# Reading a nanobody interface on an OmpR/PhoB-type domain

The target is an OmpR/PhoB-type domain-containing protein from Actinomycetes, and the sequence here may be just one domain of it. Its site spans helices and neighboring strands, where arginines flank a small hydrophobic patch.

Target sequence: MHAVATVGRAKEAVGTPDAAGTLRAGGVVMDLGRRRARADGREVVLTATEFDLLSALLRRPGLVHSRERLLSQVWGHTAAAGTRTVDVHVAQVRAKLGDASPIRTVRGVGYTADA

Starting nanobody: EVQLVESGGGLVQPGGSLRLSCAASGFGFDILGSGWFRQAPGQEREFVAWISDEDGEIYYSDSAKGRFTISRDNAKNTVYLQMNSLKPEDTGVYFCAKDVWDLRINDGWMSWGQGTQVTVSS

Backbone model:
């Protein structure tokens, strides 16, 4: 695995986490330091990949992320994974967040999160 | 507007087979992808299989590979899950999910069925 395997994913300060390292979108709250997520006050158990996917969307609210960009950002240089692995993980995150999910599909492109 | 109806669940013995189906009805939408998730008591929904309607690409969970086959009939807006070599661990409620594109507003979201029970027990 390219560089990412030894360090994990690079963290960026885009999306303006608050002073406590928290991302918010509607009823969804992500604690980046503890890697925990809540939806309308209910704790949501996300895998590491699901957490990274959701955080990538919430750091840039309103930005449309292509499937290819999400694959690169979240899975790194995992050449064996197709872009539809993004679809499956988004579907799983939507299932876990339920009605609180801020994730929207953009046909032919990818995904975005409402602010 | 879009309604998803699952069918085909039931009680089977280990080693048996079931075929699930999920039809979408309504108007003013396209389906971008379809799949199946399952939920055992006390557990979260877990991915089983997915098929993209745009390019036909298929993904399976590790537990489904080699035993389950997802397929579709686009003329009927229906997705199927053929489940062979069933094990007690496959017991749960199976939910159809479809990524739905609303043609009037050009916006997409996930739609879910109500679920169909699959029980694998001797």
């Amino acid at each position: 695995m390219h560089a990412v395997a030894t360090v994990g994913r690079a963290k960026e300060a885009v999306g303006t986490p608050d002073a406590a390292g928290t991302l918010r979108a509607g009823g969804v709250v992500m604690d980046l330091g503890r890697r925990r997520a809540r939806a309308d006050g209910r704790e949501v158990v996300l895998t590491a990949t699901e957490f990274d996917l959701l955080s990538a969307l919430l750091r840039r609210p309103g930005l449309v992320h292509s499937r290819e960009r999400l694959l690169s950002q979240v899975w790194g240089h995992t050449a064996a994974a197709g872009t539809r692995t993004v679809d499956v993980h988004v579907a799983q995150v939507r299932a876990k967040l339920g009605d609180a999910s801020p994730i929207r599909t953009v046909r032919g492109v990818g995904y975005t999160a409402d602010a | 507007e879009v309604q998803l109806v699952e069918s085909g669940g039931g009680l089977v013995q280990p080693g048996g087979s079931l075929r699930l189906s999920c039809a979408a009805s309504g108007f003013g939408f396209d389906i971008l992808g379809s799949g199946w998730f399952r939920q055992a008591p006390g557990q979260e929904r877990e991915f089983v299989a997915w098929i993209s309607d745009e390019d036909g690409e298929i993904y399976y969970s590790d537990s489904a590979k080699g035993r389950f086959t997802i397929s579709r009939d686009n003329a009927k807006n229906t997705v199927y899950l053929q489940m062979n070599s069933l094990k007690p661990e496959d017991t749960g409620v199976y939910f159809c999910a479809k990524d739905v594109w609303d043609l009037r507003i050009n916006d997409g979201w996930m739609s879910w069925g109500q679920g169909t029970q699959v029980t694998v027990s001797s």

All structures and outcomes here come from modeling, so every verdict on binding is a prediction rather than a measurement. Residues are numbered sequentially along each chain, with no antibody numbering scheme. Each step makes one change to the baseline, the best nanobody so far.

## CDR2 and CDR3 across the site

Step 1. The nanobody's Ser52, in CDR2, only grazes the target's Arg84. What happens with aspartate in place of Ser52?

Prediction: The change is strongly damaging, and the model cannot place the nanobody reliably. The target's Asp87 is also nearby, so crowding or repulsion may outweigh any attraction to the arginine.

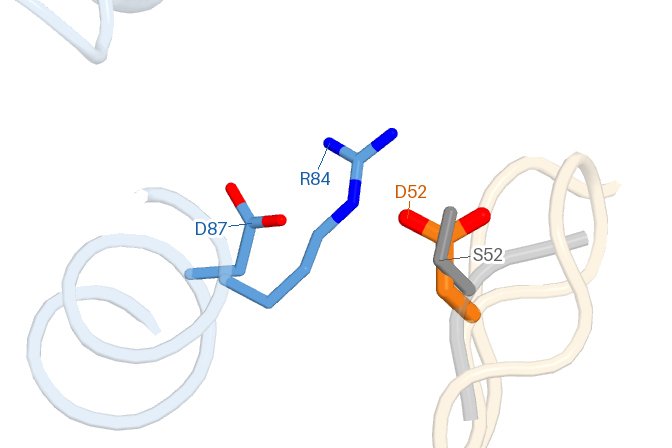
Aspartate (orange) in place of Ser52 (gray), with target Arg84 and Asp87 in blue. The close-ups each come from a single predicted structure, whose polar contacts are dashed; the discussion ignores those that don't recur across predictions.

Step 2. Trp50 of CDR2 lies against the target's Val88 and Ala91. How does arginine fare in place of Trp50?

Prediction: It is computed to be highly unfavorable. No convincing complex forms, probably because a flexible, charged side chain cannot cover this nonpolar patch as a broad ring does.

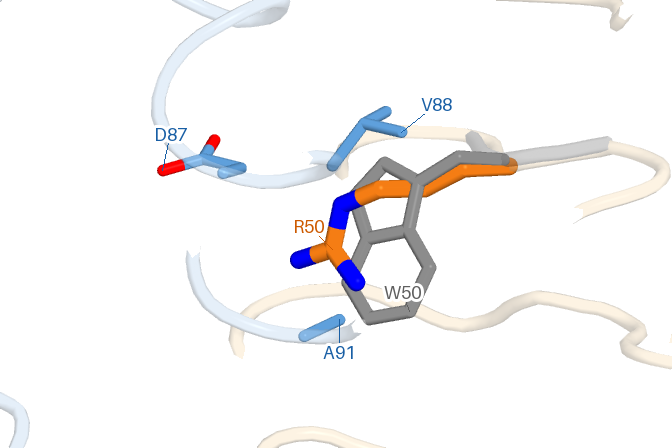
Arginine in place of Trp50, overlaid on the earlier pose, with target Asp87, Val88 and Ala91.

Step 3. In CDR3, Asp107 forms a salt bridge with the target's Arg104. What about histidine in place of Asp107?

Prediction: Histidine is tolerated, though not carried forward. It rests against Arg104, while the nanobody's Trp50 loses contact with target Val88. Packing may make up for the missing charge pair.

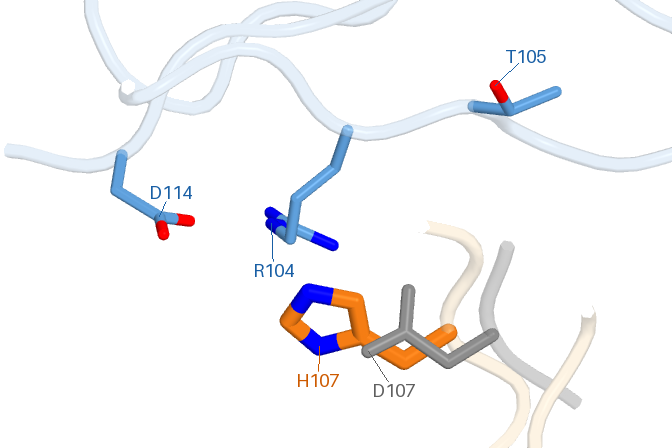
Histidine in place of Asp107, with target Arg104, Thr105 and Asp114.

Step 4. Glu54 of CDR2 pairs its charge with the target's Arg84. What follows from methionine in place of Glu54?

Prediction: The effect is severely deleterious. The binding geometry becomes uncertain, which suggests that this acid helps orient the starting design.

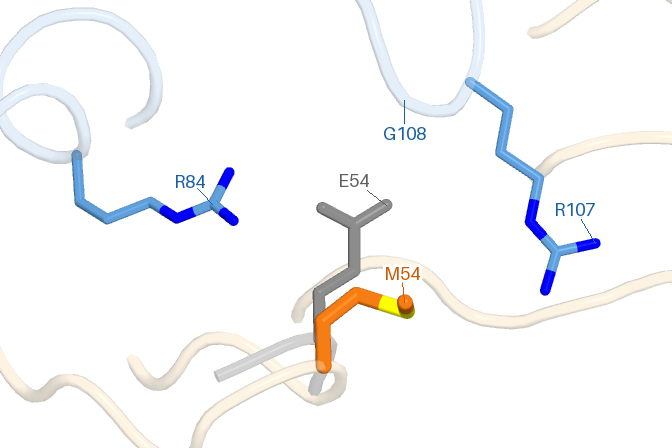
Methionine in place of Glu54, overlaid on the earlier pose, with the target's Arg84, Arg107 and Gly108.

Step 5. Trp109 of CDR3 only brushes the target's Arg94 and Arg104. What would you expect of arginine in place of Trp109?

Prediction: It is strongly advantageous and enters the baseline. Arg109 lies against target Arg104 despite their like charges, and the nanobody's Gly108 gains a backbone hydrogen bond to target Arg94. A better-seated loop may more than repay the repulsion.

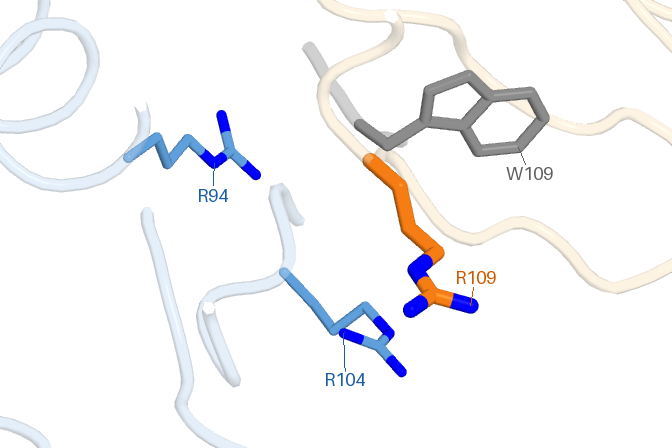
Arginine in place of Trp109, with target Arg94 and Arg104.

## CDR2 beside the helices

Step 6. The nanobody's Ile58 has no lasting contact with the target. What does threonine do in place of Ile58?

Prediction: The change is beneficial and is kept. Thr58 makes no stable contact either, but its neighbor Tyr59 settles against target Thr85 and hydrogen-bonds to its backbone. The benefit is plausibly indirect.

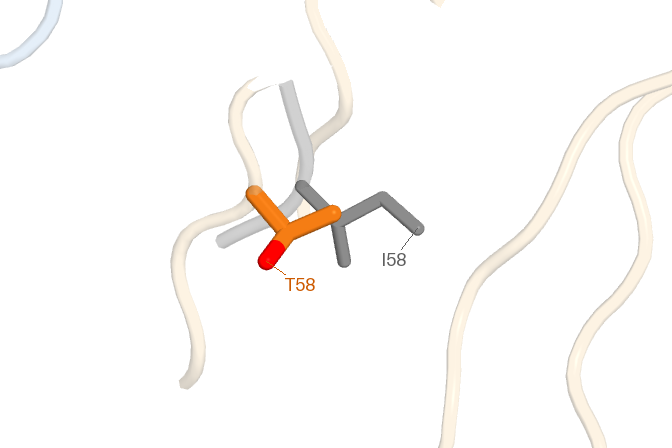
Threonine in place of Ile58, with no target residue near enough to draw.

Step 7. Return to the nanobody's Ser52, at the fringe of target Arg84. How about arginine in place of Ser52?

Prediction: This is computed to be unfavorable. Arg52 approaches the positive charge of target Arg67, and the nanobody's Trp50 and Tyr59 lose their packing against target Val88 and Thr85, respectively. Since both charges fare poorly here, the position seems to suit something small and neutral.

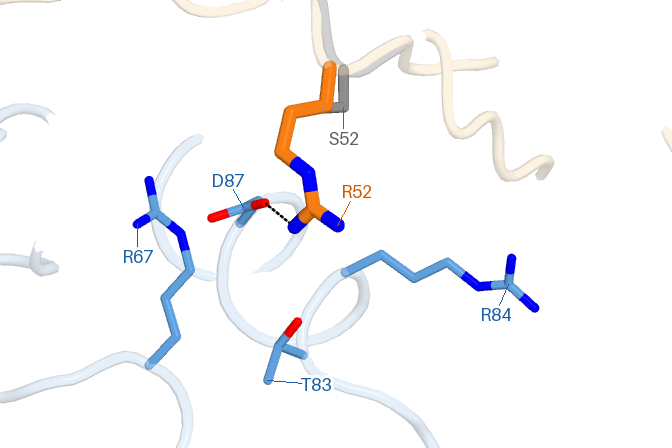
Arginine in place of Ser52, with target Arg67, Thr83, Arg84 and Asp87.

## CDR3 between helix and strand

Step 8. The backbone of the nanobody's Gly108 hydrogen-bonds to target Arg94 and to the backbone of target Thr105. What comes of alanine in place of Gly108?

Prediction: Alanine is severely damaging, and the model finds no dependable arrangement. Such close backbone pairing probably needs glycine's small size or conformational freedom.

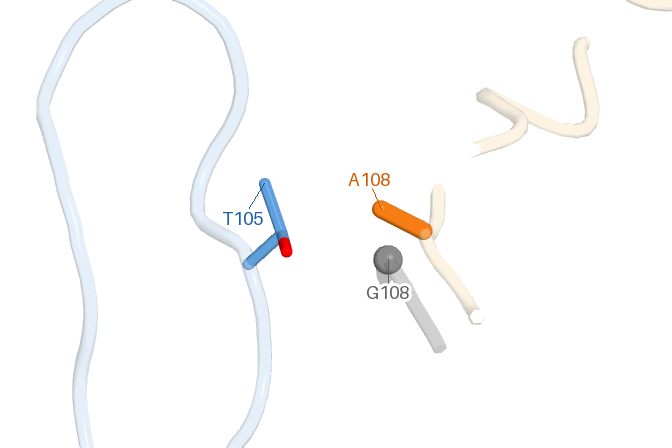
Alanine in place of the nanobody's Gly108, with target Thr105.

Step 9. Met110 of CDR3 nestles against the target's Ala91 and Arg94. How does leucine do in place of Met110?

Prediction: It is strongly deleterious. Leucine keeps Arg94 but loses Ala91, and the nanobody's Tyr59 lets go of target Thr85. Although similarly hydrophobic, a branched side chain apparently cannot reach where slender methionine does.

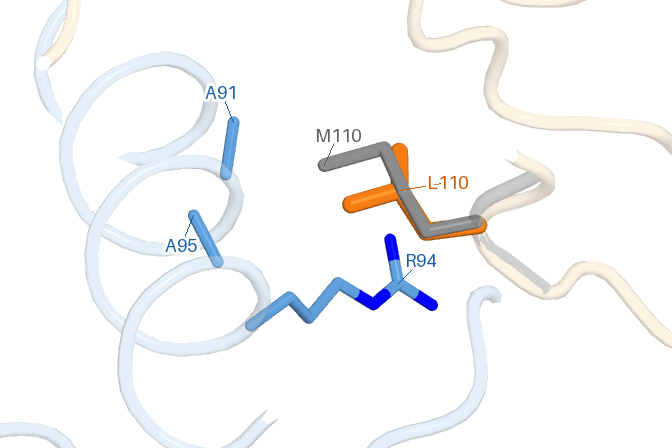
Leucine in place of Met110, with target Ala91, Arg94 and Ala95.

Step 10. The nanobody's Asp107 now leans on target Arg104 as well as forming a salt bridge with it. What about glutamate in place of Asp107?

Prediction: The computed effect is unfavorable. Both contacts survive, but the longer acid comes near target Asp114. Repulsion there could explain why glutamate carries a cost that mostly uncharged histidine avoids, though their baselines differ.

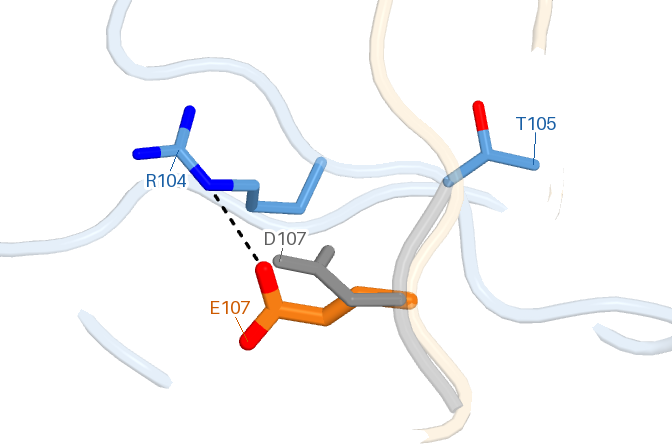
Glutamate in place of Asp107, with target Arg104 and Thr105.

## CDR1 and CDR2 over the helical face

Step 11. Gly33 of CDR1 makes no consistent contact with the target. What happens with glutamine in place of Gly33?

Prediction: Glutamine is advantageous and joins the baseline. It reaches target Asp87 and hydrogen-bonds to target Tyr111. Filling this space with a polar amide seems to outweigh the accompanying loss of contact between the nanobody's Tyr59 and target Thr85.

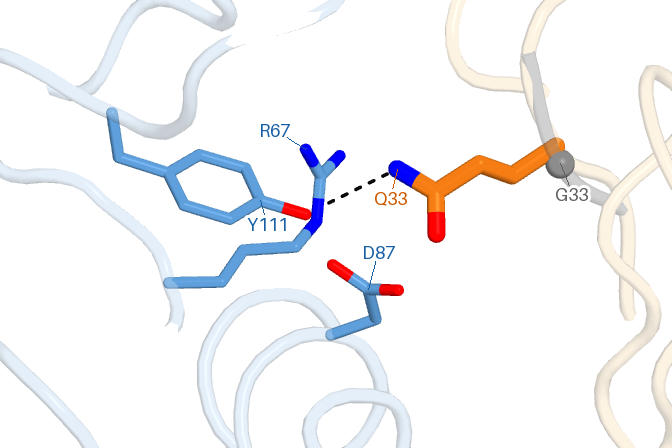
Glutamine in place of Gly33, with target Arg67, Asp87 and Tyr111.

Step 12. The nanobody's Trp50 still covers target Val88 and Ala91. What would proline do in place of Trp50?

Prediction: Proline is highly deleterious, leaving no trustworthy placement. Like arginine, it removes the aromatic cover, a likely shared cause, and it may also distort the backbone.

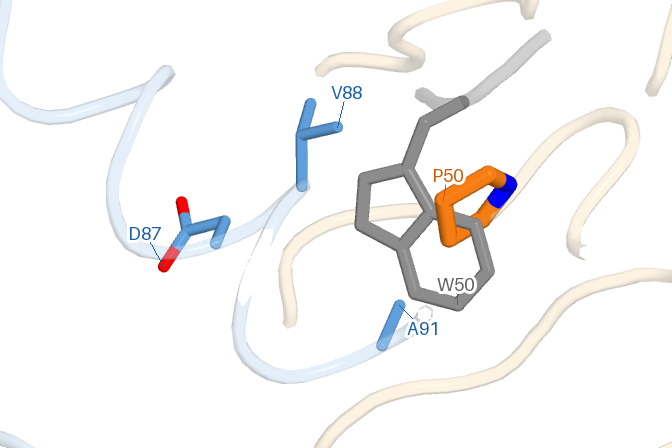
Proline in place of Trp50, overlaid on the earlier pose, with target Asp87, Val88 and Ala91.

Step 13. Glu57 of CDR2 lies alongside target Arg84 without a salt bridge. How does leucine fare in place of Glu57?

Prediction: The change is neutral, and the baseline stands. Leucine makes the same contact, suggesting that charge matters little here.

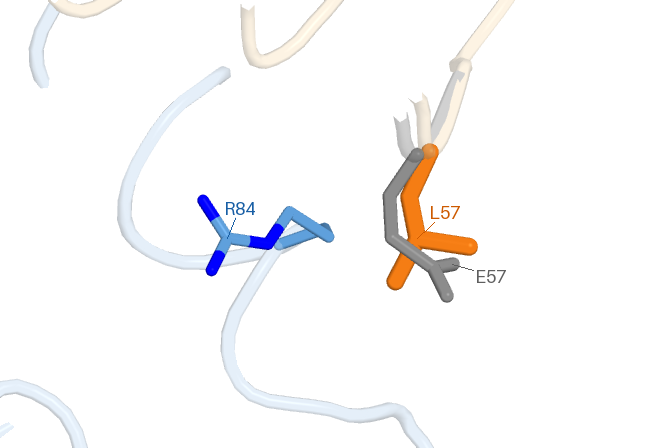
Leucine in place of Glu57, with target Arg84.

## The loops around the target's arginines

Step 14. The nanobody's Gly108 holds target Arg94 and Thr105 through its backbone. What about isoleucine in place of Gly108?

Prediction: It is computed to be very unfavorable. Isoleucine touches target Thr105 and Arg107, but the backbone hydrogen bonds vanish, and the nanobody's Asp30, Leu32 and Phe47 each lose some packing. As with alanine, a side chain appears to obstruct the loop's close approach.

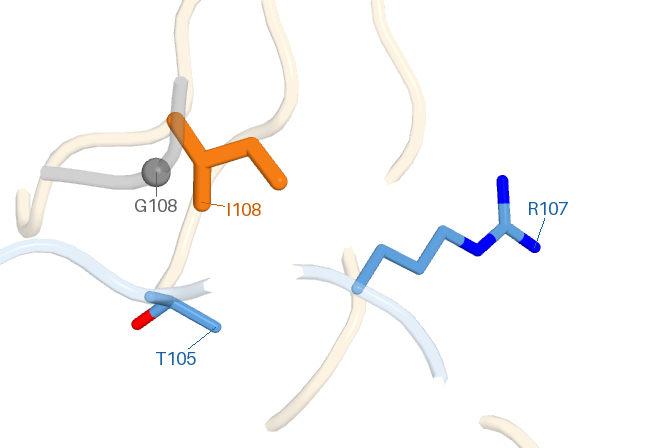
Isoleucine in place of the nanobody's Gly108, with target Thr105 and Arg107.

Step 15. Asp55 of CDR2 forms a salt bridge with target Arg84. What follows from glutamate in place of Asp55?

Prediction: Glutamate is tolerated but not adopted. The bridge disappears and framework Phe37 leaves target Ala91 and Gln92, while the nanobody's Tyr59 regains target Thr85. These shifts may roughly cancel.

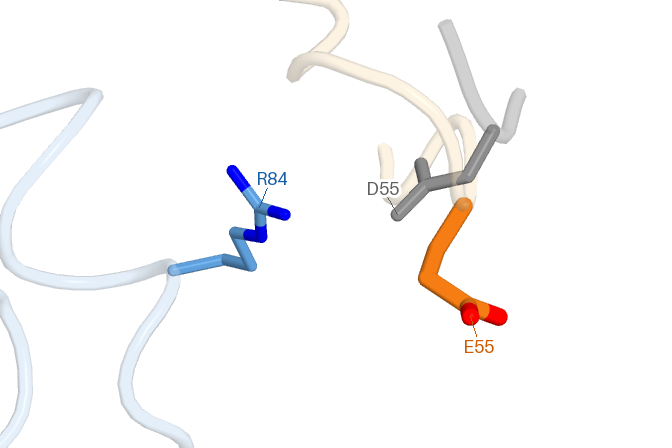
Glutamate in place of Asp55, with target Arg84.

Step 16. Asp30 of CDR1 sits against target Arg107 in a salt bridge. What does glycine do in place of Asp30?

Prediction: The change is damaging. Gly30 has no stable partner, and the nanobody's Trp101 loses target Val106. The acid probably helps hold this edge of the interface.

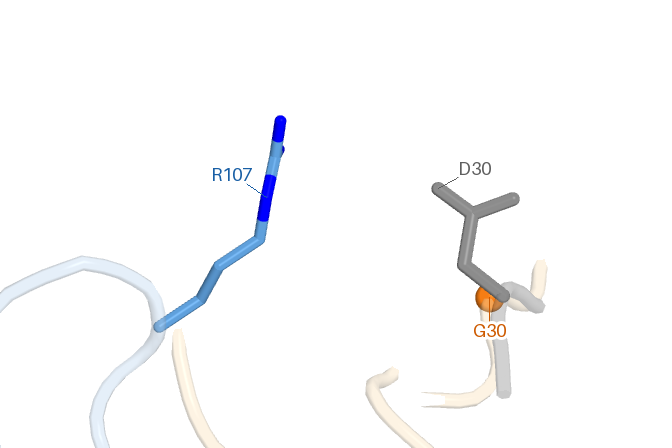
Glycine in place of Asp30, with target Arg107.

Step 17. Asp99 of CDR3 forms a salt bridge with target Arg94, and both touches and hydrogen-bonds to target Thr105. What of glycine in place of Asp99?

Prediction: The result is strongly deleterious, with no well-defined complex. Aspartate likely anchors the loop by engaging helix and strand together.

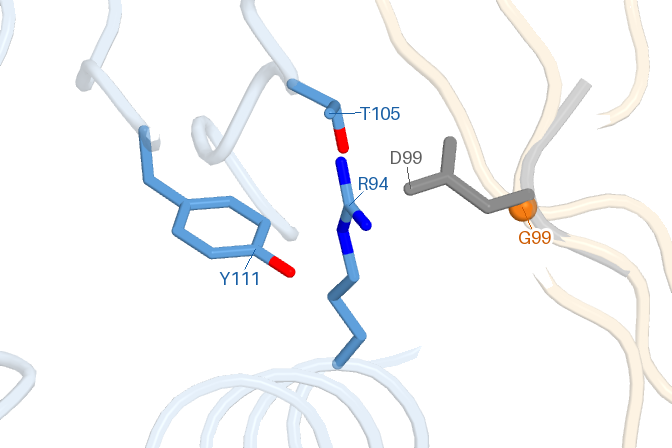
Glycine in place of Asp99, overlaid on the earlier pose, with target Arg94, Thr105 and Tyr111.

Step 18. Leu32 of CDR1 rests on target Thr105 and Arg107. How does isoleucine do in place of Leu32?

Prediction: It is neutral, so leucine stays. Isoleucine meets the same residues, suggesting room for either branching pattern.

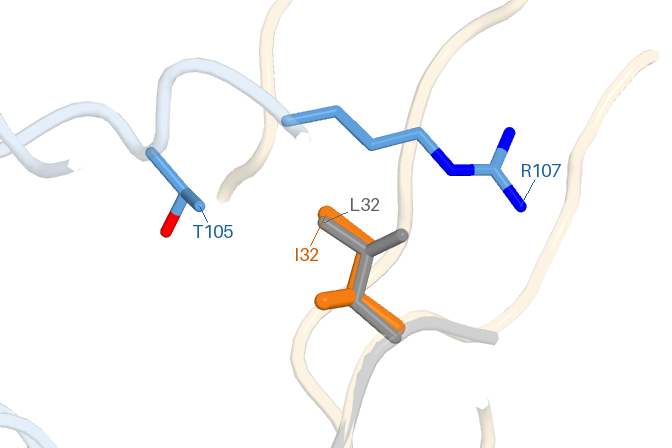
Isoleucine in place of Leu32, with target Thr105 and Arg107.

## The whole interface

The best design carries glutamine in place of Gly33, threonine in place of Ile58 and arginine in place of Trp109. Together they are computed to be strongly favorable relative to the start, and the interface is modeled with confidence.

Final nanobody: EVQLVESGGGLVQPGGSLRLSCAASGFGFDILQSGWFRQAPGQEREFVAWISDEDGETYYSDSAKGRFTISRDNAKNTVYLQMNSLKPEDTGVYFCAKDVWDLRINDGRMSWGQGTQVTVSS

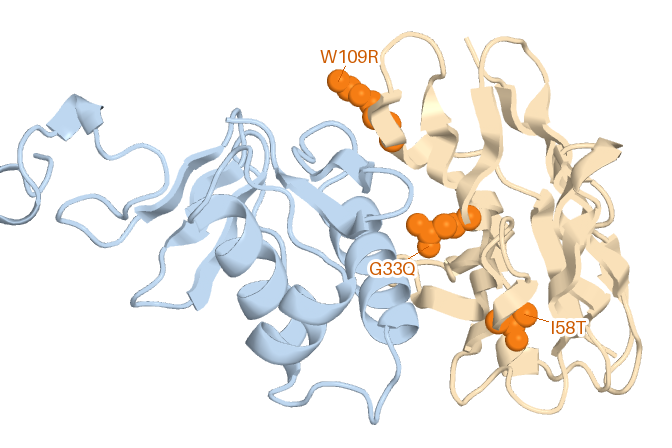
The final complex, with the target pale blue, the nanobody pale orange and the side chains that differ from the start as orange spheres.

What, then, does this target want? The predictions favor a hydrophobic cover for its helical face around Val88, Ala91 and Ala95. The nanobody supplies this with aromatic Trp50 and unbranched Met110, alongside the untested framework residues Phe37, Phe47 and Trp112. At the target's strand, they favor glycine at nanobody position 108 for backbone pairing and aspartate at 99 to link target Arg94 and Thr105.

Acids are also favored at nanobody positions 30 and 54, although the salt bridge from Glu54 is absent in the final model. So are a small neutral residue at 52, glutamine at 33, threonine at 58 and arginine at 109. Positions 32, 55 and 57 show some latitude.

The predictions argue against adding a side chain at nanobody position 108, putting a charge at 52, branching at 110, lengthening the acid at 107, or removing the ring at 50 or the acids at 30, 54 and 99. Even on this arginine-rich surface, they favor choosing each charge for its local fit.